Designing a Minibinder for Ribosomal Protein uL24

The target is uL24, a protein of the bacterial large ribosomal subunit. The site spans strands and loops rich in arginine and lysine, and the binder is a helical protein of 93 residues. All structures and outcomes here are computed predictions, and none comes from an assay.

Target sequence: MQKLKINDEVLVRSGRDKGKRGLILKLDYKNGRVLVKGVNLRKKAMRPSQANPNGGFVEAERSIAISTVGVVSPKSQKAGRVKIAEQGGKKVRVLVKCGSALK

Starting binder: SRSRREARRLFREFSRSERAMERYVRRLRRRYAGSARVRNHANFYRRFFRFFLEIRAKARRPGGTEDDREEAREVEEEAFEILLDLVRLARSQ

Co-folded model of the target and the binder:
Amino acid sequence: MQKLKINDEVLVRSGRDKGKRGLILKLDYKNGRVLVKGVNLRKKAMRPSQANPNGGFVEAERSIAISTVGVVSPKSQKAGRVKIAEQGGKKVRVLVKCGSALK
Amino acid sequence: SRSRREARRLFREFSRSERAMERYVRRLRRRYAGSARVRNHANFYRRFFRFFLEIRAKARRPGGTEDDREEAREVEEEAFEILLDLVRLARSQ
């Protein structure tokens, strides 16, 4: 069971986007990266084309290190580390600092 | 390819000198003054290359992060591909 899931709300705890919150869009456990909506927005080129002859820039998210985020509990609104615990004979994710279960 | 080799040579030069990039853009705009496509692509390349220089500078500052350096590499690759497109467009005139 993975500690983070798509659509978890996370709080960025360090780095350039410290204090921002957003939903997880993508996870890359192999490289320890997470893509968070509205976080680490970077400009990307839209090259000139027949439909857009001058081109332009758009903003899109770039991943950040998983270690820089904490999961926000929807119940307690606290953010922090997640552990896997056993409740009723099955594994659940819980927020370490408050014990709230996460779905 | 011949266009890719030319683009690579030019990009190395522009990476050392923004003024070299500016001269190249001006030369294309003069030589192909009758082509809105060349003008628009050249203007866009100038804007994007300046953006690349900005991102590279951020990555090189004290306190620059590994994420900043990764962004700089990605933007650099895109800047090169845009230049390659421009070189190919100019050659097709």

Each round edits the binder, starting from the best design so far, and is judged against that design.

Round 1. Binder Phe44, in helix 3, rests against target Ala45, Pro48, Gly55, Gly56 and Phe57. What does changing Phe44 to Trp do?

Result: Predicted binding is weaker, and the edit is dropped. The variant has no reliable pose, but the larger ring may fit this patch poorly.

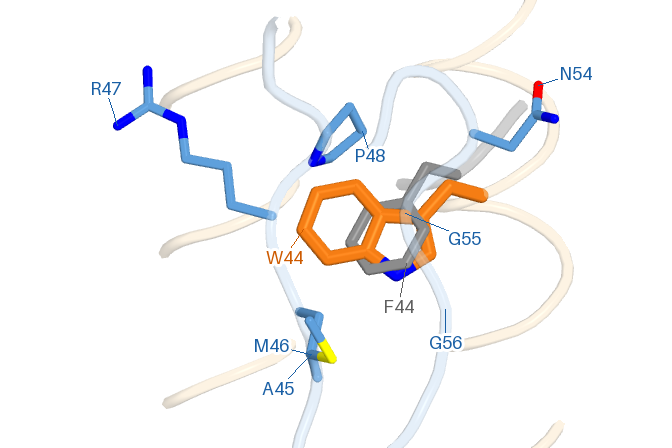
Phe44 to Trp near target Ala45, Pro48 and Gly56, with the old side chain gray, the new one orange and target residues blue. These views use one predicted model apiece and draw its polar contacts as dashes; some don't hold up in repeat predictions, and the text doesn't count them.

Round 2. Binder Asp67, in helix 4, only grazes target Arg62. How does Asp67 to Tyr fare?

Result: The edit is predicted to be neutral and is not kept. Tyrosine lies against target Arg16 and Arg42 and hydrogen bonds to target Asn40. Meanwhile, the salt bridge to Arg42 passes from binder Glu71 to Glu74, so gains and losses may cancel.

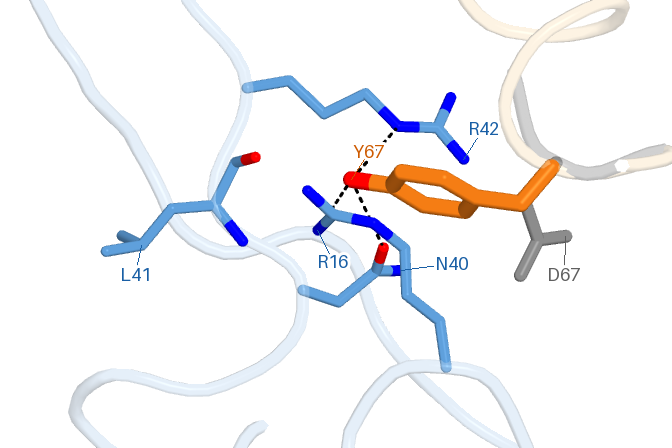
Asp67 to Tyr near target Arg16, Asn40 and Arg42, with the old binder overlaid on the new pose.

Round 3. Binder Asp67 skims target Arg62, and binder Glu78, also in helix 4, touches target Ala45. What follows from Asp67 to Gln with Glu78 to Phe?

Result: The calculation strongly disfavors the pair, which is discarded. No dependable pose emerges. Losing two negative charges opposite a basic surface could be responsible, but the edits cannot be separated.

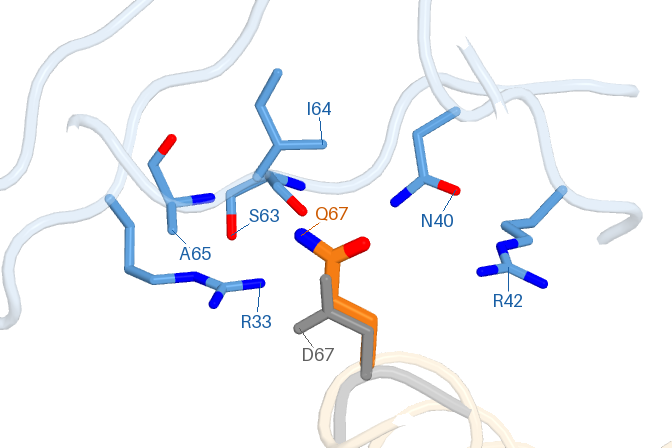
Asp67 to Gln, overlaid on the earlier pose near target Arg33, Arg42 and Ile64.

Round 4. Binder Glu71, in helix 4, lies along target Arg42 and forms a salt bridge with it. What about Glu71 to Gln?

Result: The edit is predicted to be deleterious, so Glu71 stays. Glutamine, similar in size but uncharged, keeps the packing and loses the salt bridge, which suggests that the charge matters.

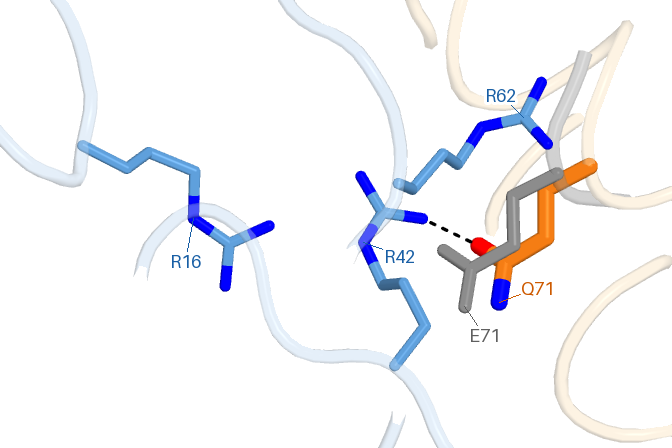
Glu71 to Gln near target Arg16, Arg42 and Arg62.

Round 5. Binder Ile82, in helix 4, leans on target Arg47. What is the effect of Ile82 to Glu?

Result: Predicted binding is much weaker, and Ile82 stays. The pose is too uncertain to interpret. Arginine has a nonpolar stem as well as a charged tip, and isoleucine may suit that stem better.

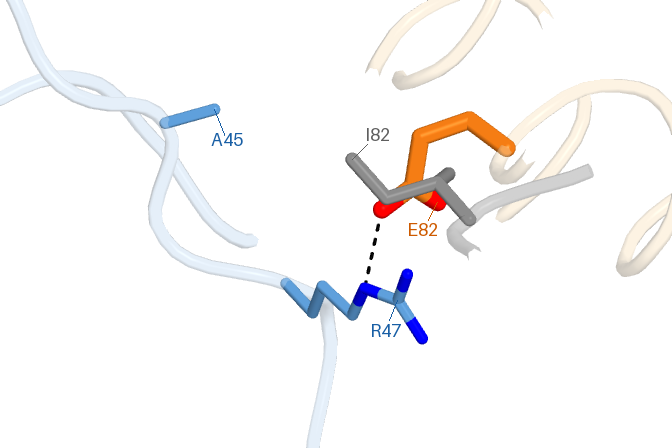
Ile82 to Glu near target Ala45 and Arg47.

Round 6. Binder Glu78 sits against target Ala45. How does Glu78 to Gly compare?

Result: The calculation disfavors glycine and cannot place the variant with confidence, so the edit is dropped. Glycine removes both side chain and charge and tends to loosen helices, any of which could contribute.

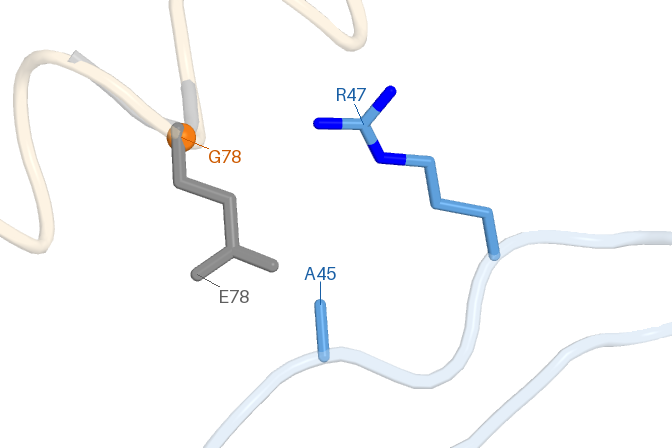
Glu78 to Gly, overlaid on the earlier pose near target Ala45 and Arg47.

Round 7. Binder Phe44 covers the patch around target Pro48, while binder Glu70, in helix 4, forms a salt bridge with target Arg62. What happens with Phe44 to Tyr and Glu70 to Tyr?

Result: Predicted binding is much stronger, and this becomes the best design so far. Tyr44 still rests on target Pro48, Gly55 and Gly56, and adds hydrogen bonds to the backbone of target Met46 and Gly56. Tyr70 lies against target Arg33. Binder Asp67 now touches target Ile64, and binder Glu78 trades its packing on target Ala45 for a salt bridge with target Arg62. A hydroxyl meeting exposed backbone and a ring lying on arginine are both plausible gains, but neither edit is tested alone.

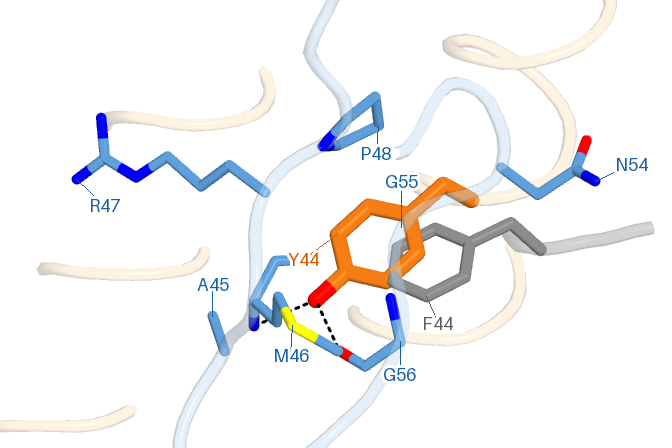
Phe44 to Tyr near target Met46, Pro48, Gly55 and Gly56.

Round 8. Binder Asp67 now pairs with target Arg33 and touches target Ile64, while binder Asp85, in helix 4, pairs with target Arg47. What comes of Asp67 to Arg with Asp85 to Asn?

Result: Together they are predicted to be strongly deleterious, and both are rejected. There is no trustworthy pose. The edits remove two salt-bridging acids and put a positive charge near target arginines, which probably causes repulsion.

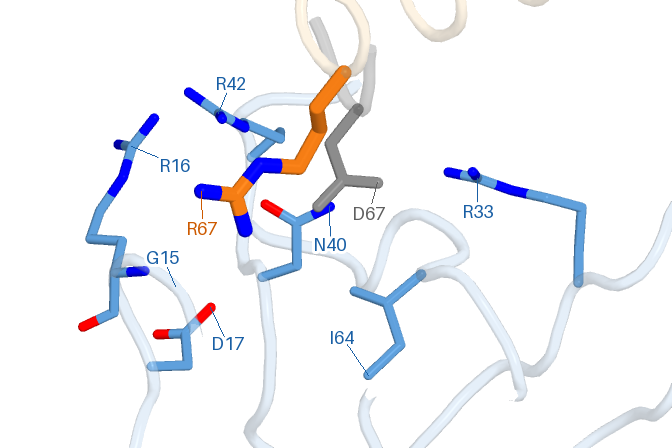
Asp67 to Arg near target Arg16, Arg33, Arg42 and Ile64.

Round 9. Binder Asp85 forms a salt bridge with target Arg47. Where does Asp85 to Tyr lead?

Result: Predicted binding is about the same, and Asp85 stays. Tyrosine makes no lasting target contact, but binder Asn40 gains a hydrogen bond to the backbone of target Pro53, and Tyr44 reaches target Arg47. The salt bridge seems replaceable, which casts suspicion on Arg67 in round 8, though Asn85 is never tried alone.

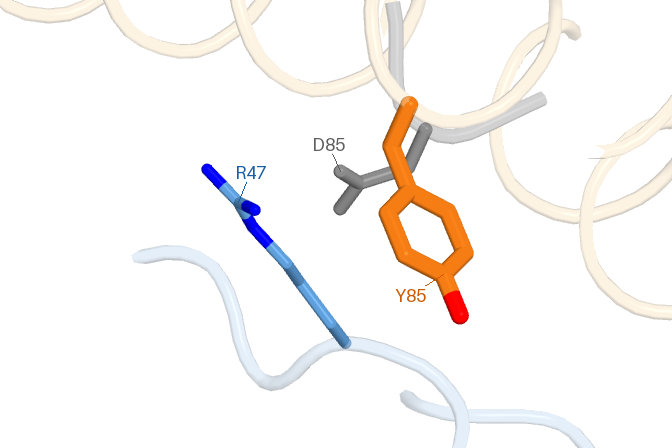
Asp85 to Tyr near target Arg47.

Round 10. Binder Tyr44 hydrogen bonds to the backbone of target Met46 and Gly56, and binder Ile82 rests on target Arg47. How does Tyr44 to Trp with Ile82 to Glu fare?

Result: The calculation disfavors the pair, and it is dropped. Trp44 packs broadly, from target Ala45 to Phe57, but without the backbone hydrogen bonds. Glu82 packs against target Arg47 and forms a salt bridge with it. Binder Asn40, His41 and Phe48 lose their contacts with target Pro53, Pro48 and Phe57, respectively. The new contacts apparently do not repay these losses, and either edit could contribute.

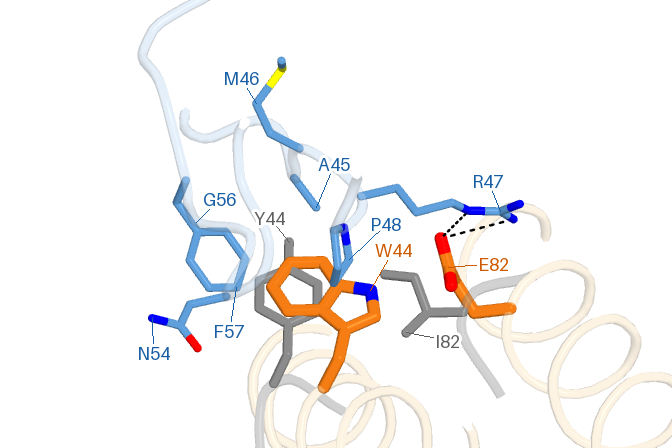
Tyr44 to Trp and Ile82 to Glu near target Met46, Arg47, Pro48 and Phe57.

Round 11. Binder Tyr70 lies against target Arg33. What does Tyr70 to Ile do?

Result: Predicted binding weakens, so Tyr70 stays. Isoleucine still touches Arg33, but binder Asp67 loses its contact with target Ile64. A flat aromatic ring may complement arginine better than a branched side chain does.

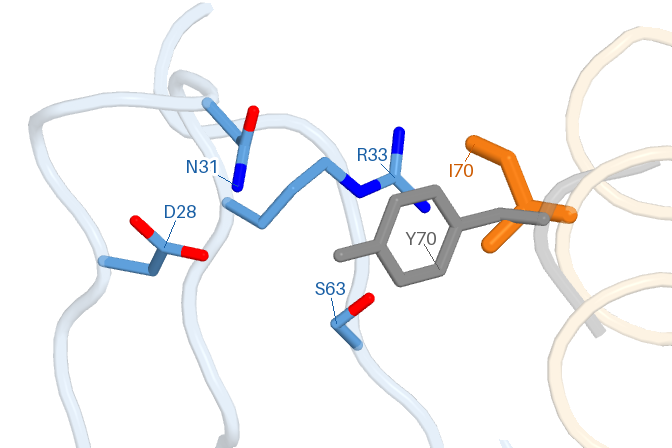
Tyr70 to Ile near target Asn31 and Arg33.

Round 12. Binder Tyr44 bonds to the backbone of target Met46 and Gly56, and binder Asp85 pairs with target Arg47. What about Tyr44 to Trp with Asp85 to Tyr?

Result: The combination is predicted to be strongly deleterious and is discarded. Trp44 rests on target Ala45 through Pro48 without the hydrogen bonds, and Tyr85 only brushes target Arg47. Binder Asn40 and Ile82 lose their packing, and binder Glu78 loses a hydrogen bond to the backbone of target Ala45. Because Tyr85 alone is neutral, tryptophan is the likely cause, in line with round 1.

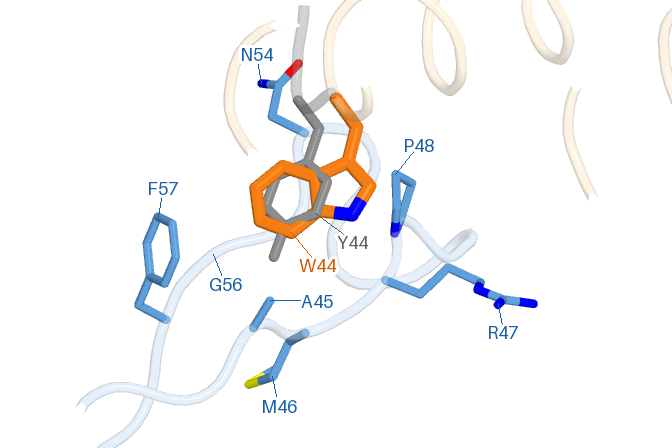
Tyr44 to Trp near target Ala45, Met46, Arg47 and Pro48.

Round 13. Binder Phe48, in helix 3, packs against target Ala45 and Phe57. How does Phe48 to Leu compare?

Result: Leucine is disfavored by the calculation and is not kept. It touches the same residues, but binder Asn40 leaves target Pro53 and binder Glu78 loses its backbone hydrogen bond. Phenylalanine's shape may seat the binder better.

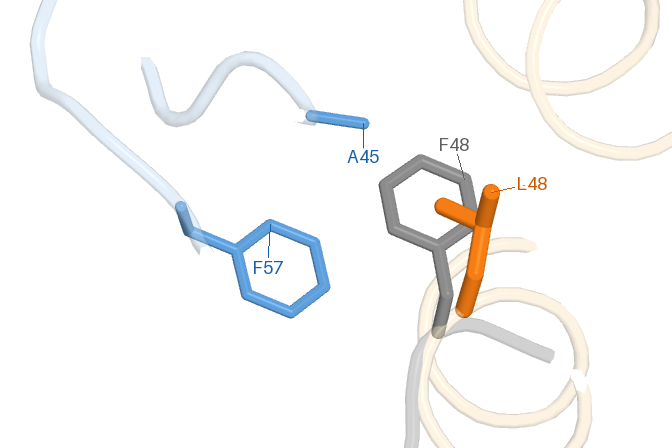
Phe48 to Leu near target Ala45 and Phe57.

Round 14. Binder Glu74, in helix 4, forms a salt bridge with target Arg62. What is the effect of Glu74 to Asp?

Result: The edit is predicted to be beneficial and gives the new best design so far. Aspartate keeps the salt bridge, binder Glu66 gains one with target Arg33, and binder Lys58 is no longer close to the like-charged target Arg16. The shorter side chain may let the binder settle into a better arrangement of charges.

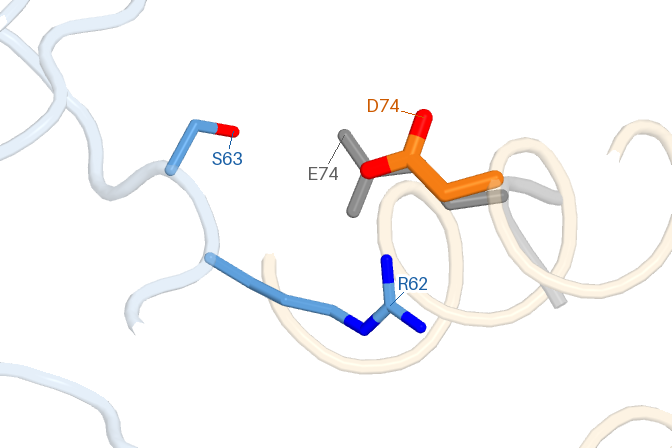
Glu74 to Asp near target Arg62 and Ser63.

Round 15. In helix 3, binder Asn40 touches target Pro53, and binder Phe48 rests on target Ala45 and Phe57. What follows from Asn40 to Thr with Phe48 to Trp?

Result: Predicted binding is weaker, and neither edit is kept. Thr40 touches target Asn54 instead. Trp48 adds contact with target Lys44, but binder Phe51 loses target Phe57. The larger ring may crowd its neighbor, though the threonine could also matter.

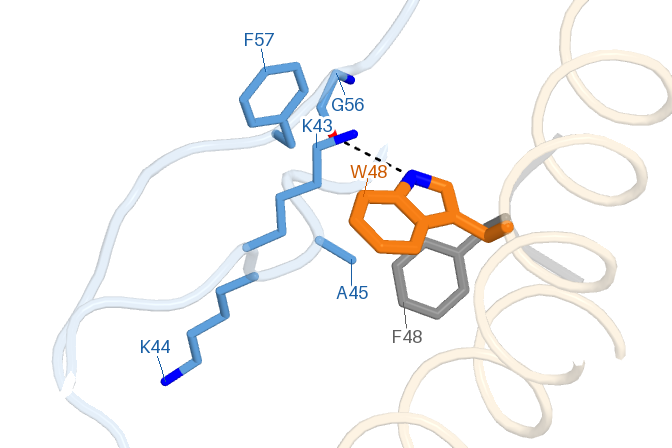
Phe48 to Trp near target Lys44, Ala45 and Phe57.

Round 16. Binder Ala20, in helix 2, has no persistent contact with the target. What does Ala20 to Glu do?

Result: The calculation shows essentially no change, and Ala20 stays. Glutamate makes no lasting contact either, so its charge is probably too distant to matter.

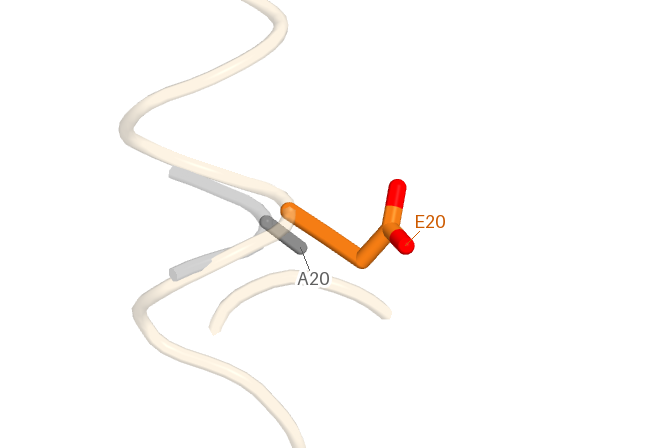
Ala20 to Glu, with no target residue near enough to be drawn.

The best design overall comes from round 14 and carries Phe44 to Tyr, Glu70 to Tyr and Glu74 to Asp. Its predicted binding is much stronger than the starting binder's, and its interface is modelled with confidence.

Final binder: SRSRREARRLFREFSRSERAMERYVRRLRRRYAGSARVRNHANYYRRFFRFFLEIRAKARRPGGTEDDRYEARDVEEEAFEILLDLVRLARSQ

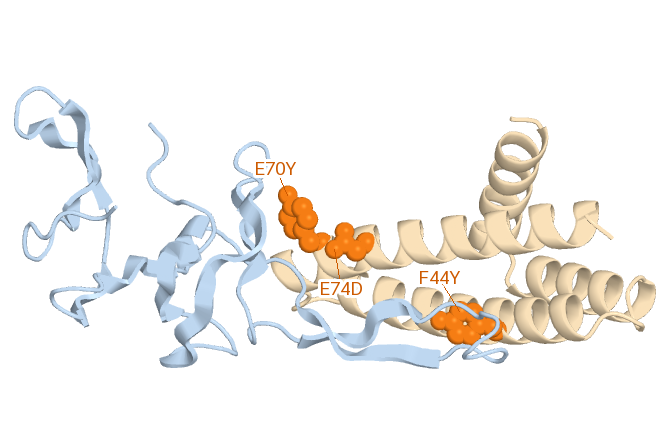
The whole final complex, with the target pale blue, the binder pale orange and side chains that differ from the start as orange spheres.

The predictions favor a binder with two kinds of surface. On helix 3, aromatic side chains cover the target around Ala45, Pro48 and Phe57. Binder position 44 does best with tyrosine, which offers both a ring and hydrogen bonds to the target backbone. Position 48 favors phenylalanine, with binder Phe51 beside it on target Lys43 and Phe57.

On helix 4, the predictions favor acids facing the target's arginines: binder Glu66 and Asp67 at Arg33, Asp68 and Glu71 at Arg42, and Asp74 and Glu78 at Arg62. Not every arginine contact calls for an acid, since binder Tyr70 suits target Arg33, Ile82 suits target Arg47, and Asp85 can give way to tyrosine. The changes to avoid, by these predictions, are tryptophan at binder position 44, leucine at 48, isoleucine at 70, loss of the charge at 71, glycine at 78 and glutamate at 82. Arginine at 67 and tryptophan at 48 are also suspect, although each is tried only alongside another edit.